Engineer: The target is the tRNA glutamyl-Q(34) synthetase GluQRS from Thiomicrospira: MQNYVGRFAPSPSGALHFGSLIAATASYLDARANKGLWLVRIDDLDTPRVVQHAIPTLLQQLEDYGFHWDKAVFYQSQHPQRYEDALQQLLSQQQAYPCDCSRKQLQQRTGSTVYDGFCRHKQLTADRDHAIRYKIDGRQPLSYPDLIQGEQSINPITSLGDFIIKRRDGFIGYHLACALDDLEQGITHVIRGYDLMGSSFAQQLITHAFAAKTLAYGHHPIAVNNQQVKLSKSAASPAIVKQDAIDNLFNVLKFLNQNPPAALQTANLDALWQWAIANWQRDRIPAKAEIGHLSL

The starting design is an 84-residue minibinder: MTLEEILKSLSEKDLVEYHIQLRKYIKENASEEVADAFIEMYREMANNQATDEEFVEAIAKFFKEYLGIDLTEEEVDKILDIYW

This is the structural model for those sequences.
Amino acid sequence: MQNYVGRFAPSPSGALHFGSLIAATASYLDARANKGLWLVRIDDLDTPRVVQHAIPTLLQQLEDYGFHWDKAVFYQSQHPQRYEDALQQLLSQQQAYPCDCSRKQLQQRTGSTVYDGFCRHKQLTADRDHAIRYKIDGRQPLSYPDLIQGEQSINPITSLGDFIIKRRDGFIGYHLACALDDLEQGITHVIRGYDLMGSSFAQQLITHAFAAKTLAYGHHPIAVNNQQVKLSKSAASPAIVKQDAIDNLFNVLKFLNQNPPAALQTANLDALWQWAIANWQRDRIPAKAEIGHLSL
Amino acid sequence: MTLEEILKSLSEKDLVEYHIQLRKYIKENASEEVADAFIEMYREMANNQATDEEFVEAIAKFFKEYLGIDLTEEEVDKILDIYW
């Protein structure tokens, strides 16, 4: 019986770096401190945009850093029909609709990237190469208690809009794939970076639509360069390496405000993990979007 | 193919092929590492719900810095439309 099932769901876009190590560590510790499972999922459904050599690299990095995942690694790319079947279900229930709007048309019409529902009544056929959007049913505020950032609330019409669940190029969108996978794997808790907090609203709409289920979400701060905003950082981020495991994990614990004793820097990896699990306190994680830093 | 040919010769029917040719162009005119970084940047921005202005700026800066190319606004729009 599992009351806690967490996961790390990296996109296979490169080797792990410090930012992705924060996400792996926070989700792992929250799961293990609650005597739960921690699963690994590879978000490789968008196959033309997968960096294939990254997958074995990032799994090896997790092993080198002492992570122990439960059950087999889940690969989105091995289950393409499941996402398509779910999409067809939403279409048949009129919970989704085809859209031929371009990004520029929307911007010119509304001044925004938030979709206004223009195609809801166009009667486009789903057998064309059109995007497919999720139809948001209500105008009621969407809210949830984020485990780290506190109460979160948006106006779904002005902040989210009918979001894409299948792209024009034929690939299933991130929100649909992520939400369906979290349901399929029995995920109960999603701990991840603040950069994905806005995605929680769309994903909660989808998990509720398919299973009337509410998952717990918590979003930790992301690490940012004092001279850089969130752009262009992937090309400059060095991969984590095995010989730095103790130092990198110690710095992650500091970043998450876990106050690790300095002696852990000269301990072995098992001792570090034992301390981290025993002393994990999610409520110590700062309720901030980002923490600026480069000494790490 | 030249970047101009890739961006102007795309038929309205094969966005996957368009993306494949664009990535191949970046790989051949810079490196595989730069092409991978482009994909990572794009996926990260899409997952973070970046604004149109942030996308335009990031793509233009990427091509300038890694390929030495000053993209026009129209060219940036074509690159972005693959993922809309």

Where does it sit?

Analyst: Across a largely basic surface. Binder helix 3 runs past target Arg49, Val51, Asp195 and Lys233, helix 2 reaches target Arg168 and Asp169, and acidic side chains on helices 4 and 5 meet target Arg103. All structures and effects on binding here are computed predictions, not measurements.

Engineer: Would Trp84Glu count as an affinity-maturing mutation?

Analyst: No, predicted affinity stays flat. The binder's terminal tryptophan lies against target Ser102, Arg103 and Leu106. Glutamate gives up Leu106 but hydrogen-bonds to the Arg103 backbone, perhaps an even trade. The starting design remains the parent.

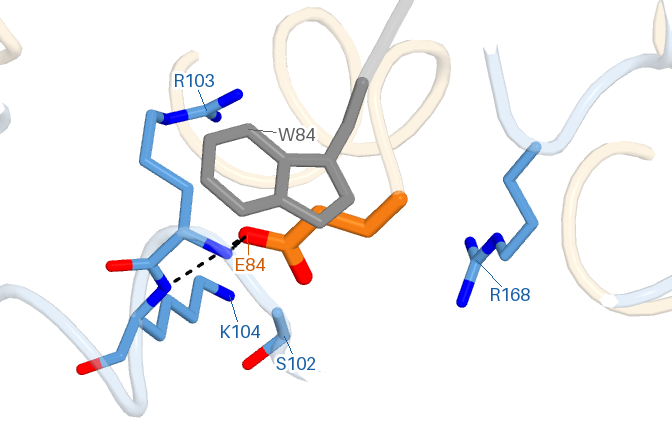
Trp84Glu near target Ser102, Arg103 and Arg168, with the old binder overlaid on the new pose, the old side chain gray, the new one orange and target residues blue. Each close-up shows one of several predicted models, with close polar atoms joined by dashes; the text counts only contacts that most of the models share.

Engineer: Weaker or stronger with Trp84Met?

Analyst: Neither, by prediction. Methionine keeps only the contact with target Arg103, so this parent seems not to depend on the ring's broader packing.

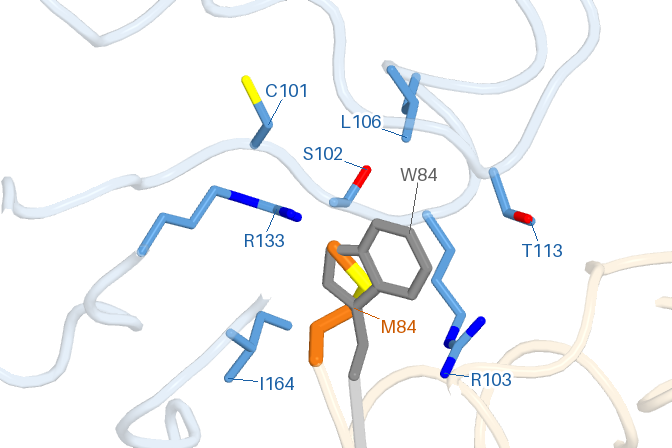
Trp84Met beside target Ser102, Arg103 and Leu106.

Engineer: True or false: relative to the parent, Leu80Glu would favor binding.

Analyst: False; it is expected to disfavor binding. The helix 5 leucine rests against target Arg103. The variant cannot be placed reliably, so any explanation is tentative, but another carboxylate near binder Asp77 and Asp81 may be a poor substitute for nonpolar packing.

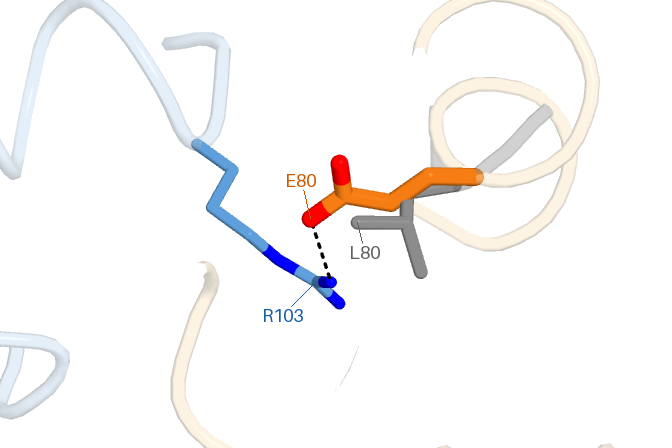
Leu80Glu beside target Arg103.

Engineer: Does Asp52Phe mature affinity?

Analyst: No, computed affinity is about the same. This helix 4 position loses its salt bridge to target Arg103, while the ring packs against that arginine and target Gln107, which may compensate.

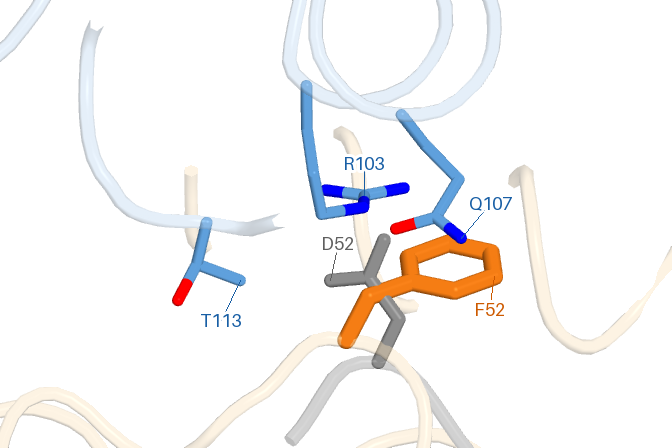
Asp52Phe with target Arg103, Gln107 and Thr113.

Engineer: Is the Asp36Trp design weaker or stronger?

Analyst: Weaker, as modelled. The helix 3 aspartate sits against target Val51. Tryptophan may be too bulky there, though no dependable pose is available to show it.

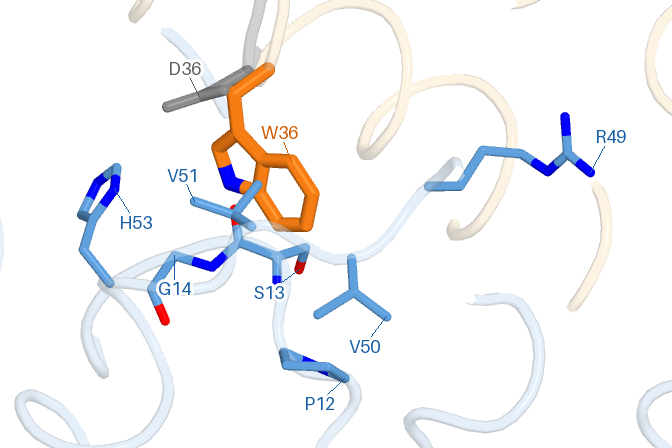
Asp36Trp overlaid on the earlier pose, near target Ser13, Val51 and His53.

Engineer: True or false: Glu73Ala favors binding.

Analyst: False; predicted binding is essentially unaffected. The helix 5 glutamate only grazes target Lys104, and alanine makes no lasting contact, so there is probably little to lose.

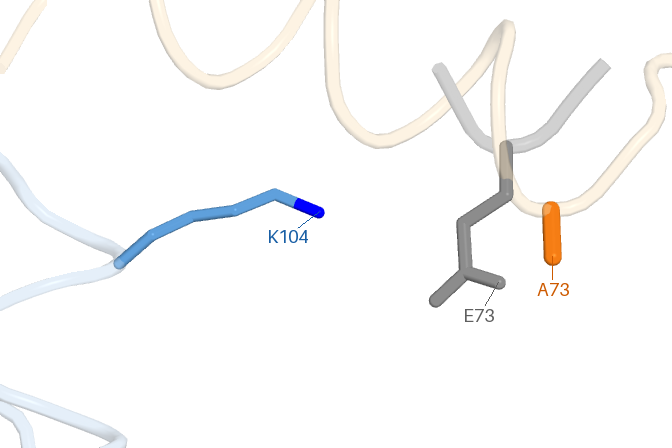
Glu73Ala near target Lys104.

Engineer: Would Ala46Glu be affinity-maturing?

Analyst: Yes, it raises predicted affinity. Alanine on helix 3 has no stable partner, whereas glutamate reaches target Arg49 and forms a salt bridge. That charge pair plausibly outweighs the hydrogen bond lost between binder Arg43 and target Ser11. This design becomes the parent.

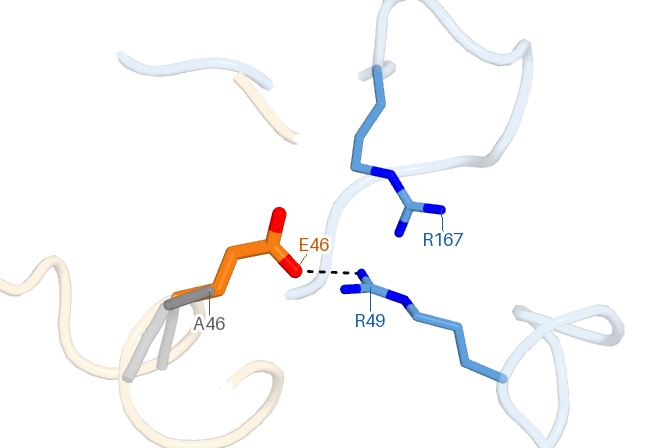
Ala46Glu with target Arg49 and Arg167.

Engineer: Weaker or stronger with Glu44His?

Analyst: Weaker, the prediction says. Glutamate sits near the like-charged target Asp195, but also forms a salt bridge with target Lys230 and leans on Lys233. Histidine exchanges these for packing and a hydrogen bond with Asp195. The lysine contacts apparently matter more than relieving the repulsion.

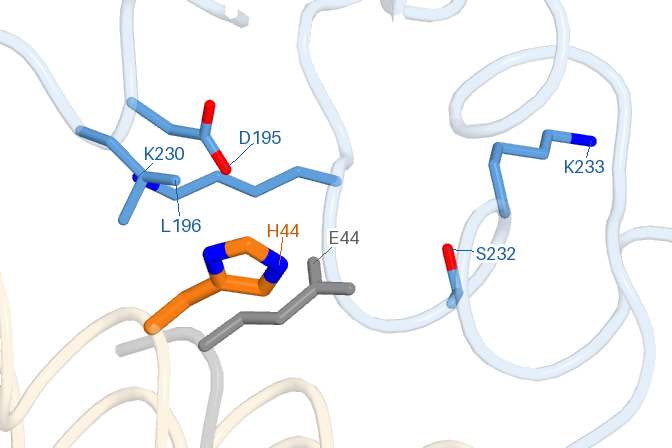
Glu44His among target Asp195, Lys230 and Lys233.

Engineer: True or false: Tyr83Ile would help binding.

Analyst: False; modelled binding suffers. The tyrosine on helix 5 lies against target Arg49, which isoleucine hardly reaches. An aromatic face probably suits arginine better than a shorter, branched side chain does.

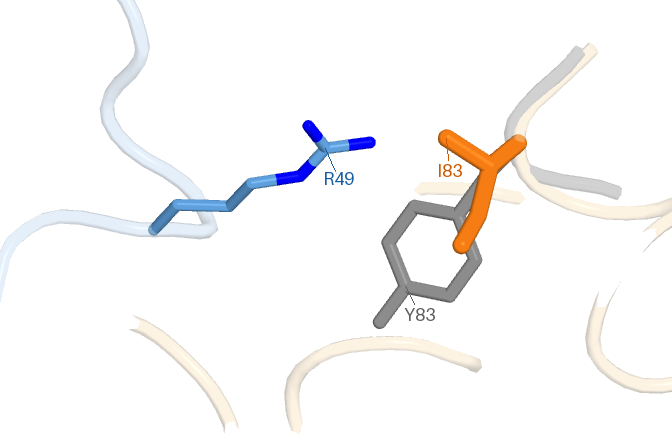
Tyr83Ile beside target Arg49.

Engineer: Is Asn48Met an affinity-maturing change?

Analyst: Yes, computed affinity improves. Asparagine, at the end of helix 3, touches target Asp195 and hydrogen-bonds to its backbone. Methionine keeps only the packing, so the contacts don't explain the gain, though a nonpolar side chain may be easier to bury. It joins Glu46 in the parent.

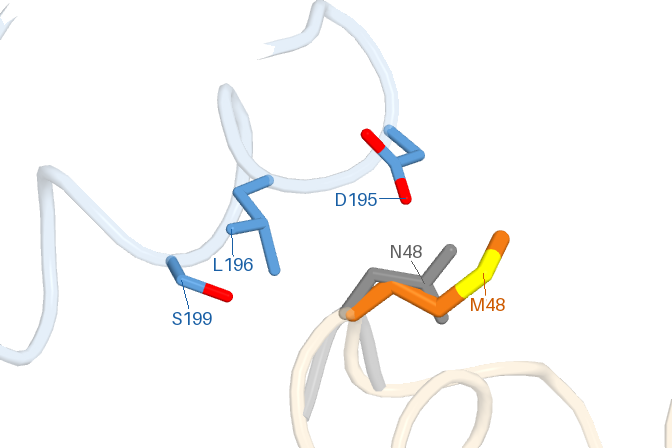
Asn48Met with target Asp195, Leu196 and Ser199.

Engineer: Does Tyr66Asn make the binder weaker or stronger?

Analyst: Neither, as predicted. The helix 4 tyrosine touches target Ala235, while asparagine has no consistent partner, suggesting that this contact contributes little.

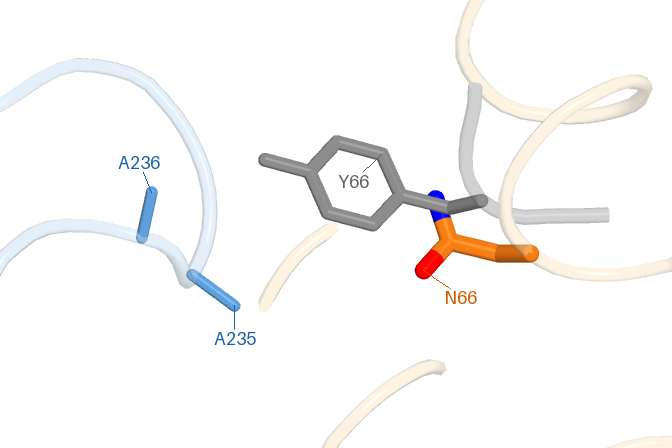
Tyr66Asn near target Ala235 and Ala236.

Engineer: True or false: on the current parent, Trp84Glu would favor binding.

Analyst: False; it is predicted to disfavor binding strongly. Tryptophan here covers target Cys101, Ser102 and Arg103. Glutamate loses Cys101, although it bonds to the Arg103 backbone and pairs with target Arg168. Elsewhere, polar links to target Asp169, Lys233 and Arg103 disappear, which may contribute. A mutation tolerated in one parent can be costly in another.

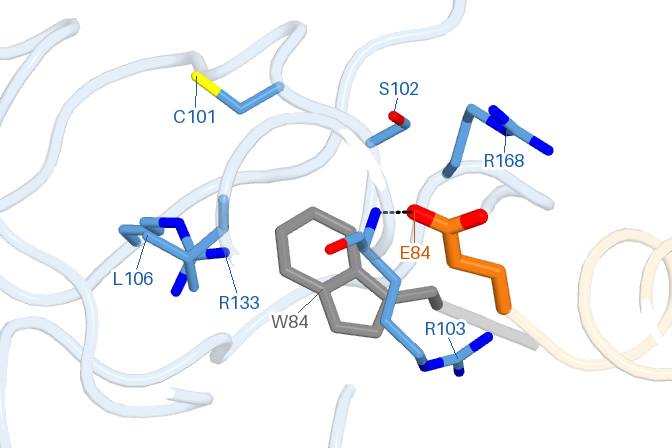
Trp84Glu with target Cys101, Ser102, Arg103 and Arg168.

Engineer: Would Asp36Ala mature affinity?

Analyst: No, it erodes predicted affinity. Alanine leaves target Val51 and merely brushes Ser13, and binder His19 loses its hold on target Asp169. Since tryptophan also fares worse, the position may want a modestly sized polar side chain.

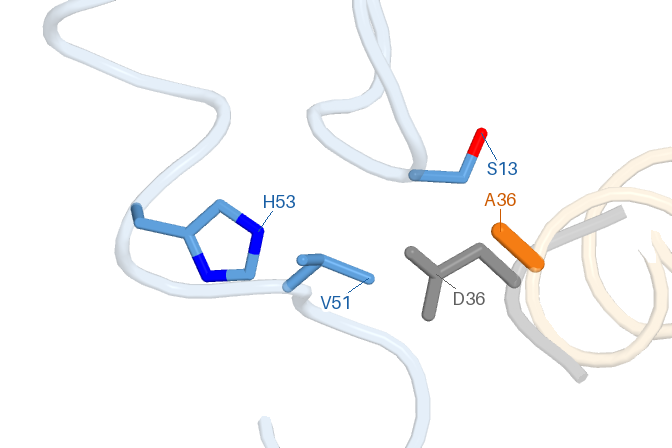
Asp36Ala near target Ser13, Val51 and His53.

Engineer: Weaker or stronger with Arg43Asn?

Analyst: Much weaker, by prediction. The binder's arginine hydrogen-bonds to the backbone of target Asp43 and Arg49. Asparagine still touches Arg49 but makes neither bond, presumably because it is too short.

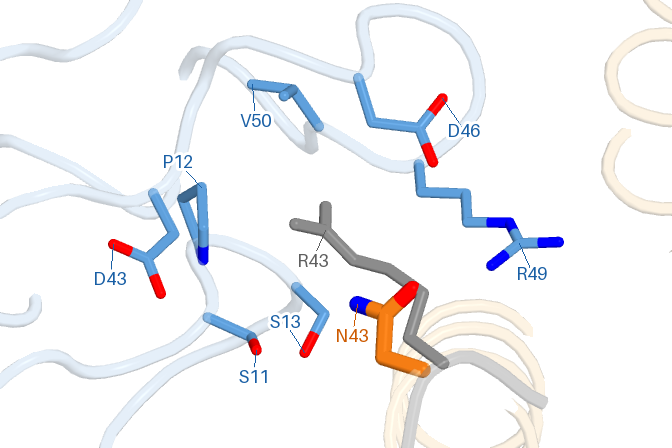
Arg43Asn with target Ser11, Asp43 and Arg49.

Engineer: True or false: Met48Trp favors binding.

Analyst: False; computed binding falls sharply. Methionine rests on target Asp195, but tryptophan finds no settled contact, and binder Arg43 loses its bond to the backbone of target Arg49. The large ring may not fit, disturbing its neighbours.

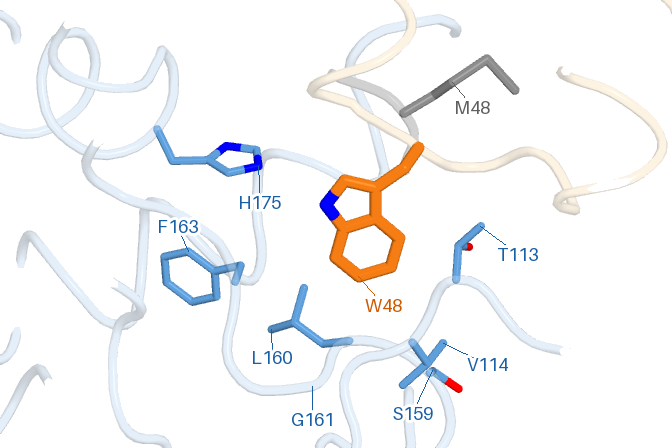
Met48Trp, with the old binder overlaid on the new pose, near target Thr113, Leu160 and His175.

Engineer: Does His19Gln count as affinity-maturing?

Analyst: Yes, modelled affinity rises. Glutamine on helix 2 keeps histidine's hydrogen bond to target Asp169 without the packing. Meanwhile binder Glu12 gains a salt bridge to target Arg168, and binder Arg23 bonds to the backbone of target Pro48, so the helix may seat better. This design is the new parent.

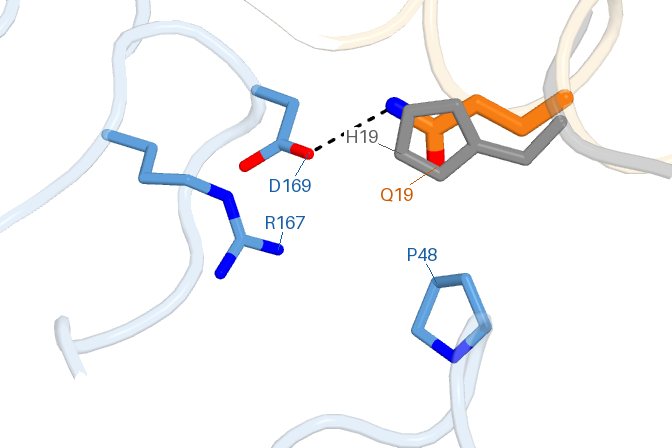
His19Gln with target Pro48, Arg167 and Asp169.

Engineer: Weaker or stronger with Met48Phe?

Analyst: Predicted to be weaker. Phenylalanine keeps the contact with target Asp195 and adds Leu196, while binder Tyr66 leaves target Ala235. Those contacts hardly explain the drop, but alongside tryptophan's result it suggests that rigid rings fit less well than flexible methionine.

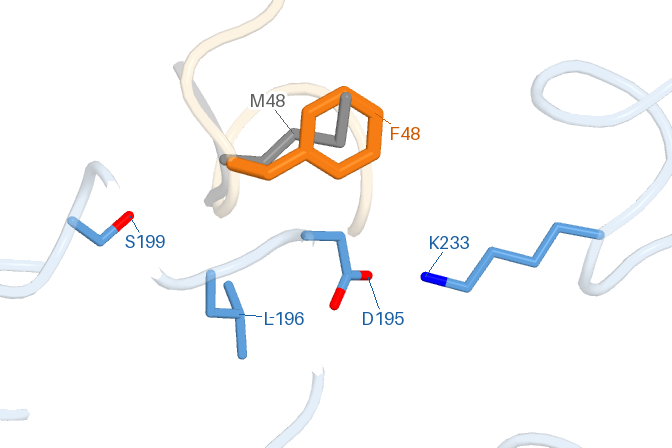
Met48Phe beside target Asp195, Leu196 and Ser199.

Engineer: Which design is best overall?

Analyst: The one carrying Ala46Glu, Asn48Met and His19Gln, predicted to bind far better than the start, with a confidently modelled interface: MTLEEILKSLSEKDLVEYQIQLRKYIKENASEEVADAFIEMYREMENMQATDEEFVEAIAKFFKEYLGIDLTEEEVDKILDIYW

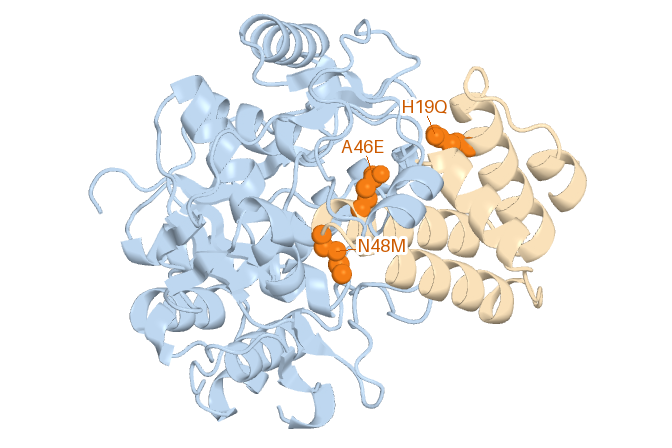
The final complex, with the target pale blue, the binder pale orange and the side chains that differ from the start as orange spheres.

Engineer: What does this target want from a binder?

Analyst: The predictions favor surrounding target Arg49 with an acid at binder position 46, an aromatic ring at 83, and a long hydrogen-bond donor, arginine, at 43. They also prefer flexible, nonpolar methionine at 48 against target Asp195, glutamine at 19 facing target Asp169, and aspartate at 36 by target Val51 and His53. Around target Arg103, they favor keeping binder Leu80 and Trp84, though the tryptophan's value depends on the parent.

Binder positions 52, 66 and 73 tolerate the mutations tried. The predictions argue against aromatic rings at 48, a very large or very small residue at 36, shortening 43 or 83, replacing Glu44 with histidine, and placing acids at 80 or 84 simply because the target surface is basic.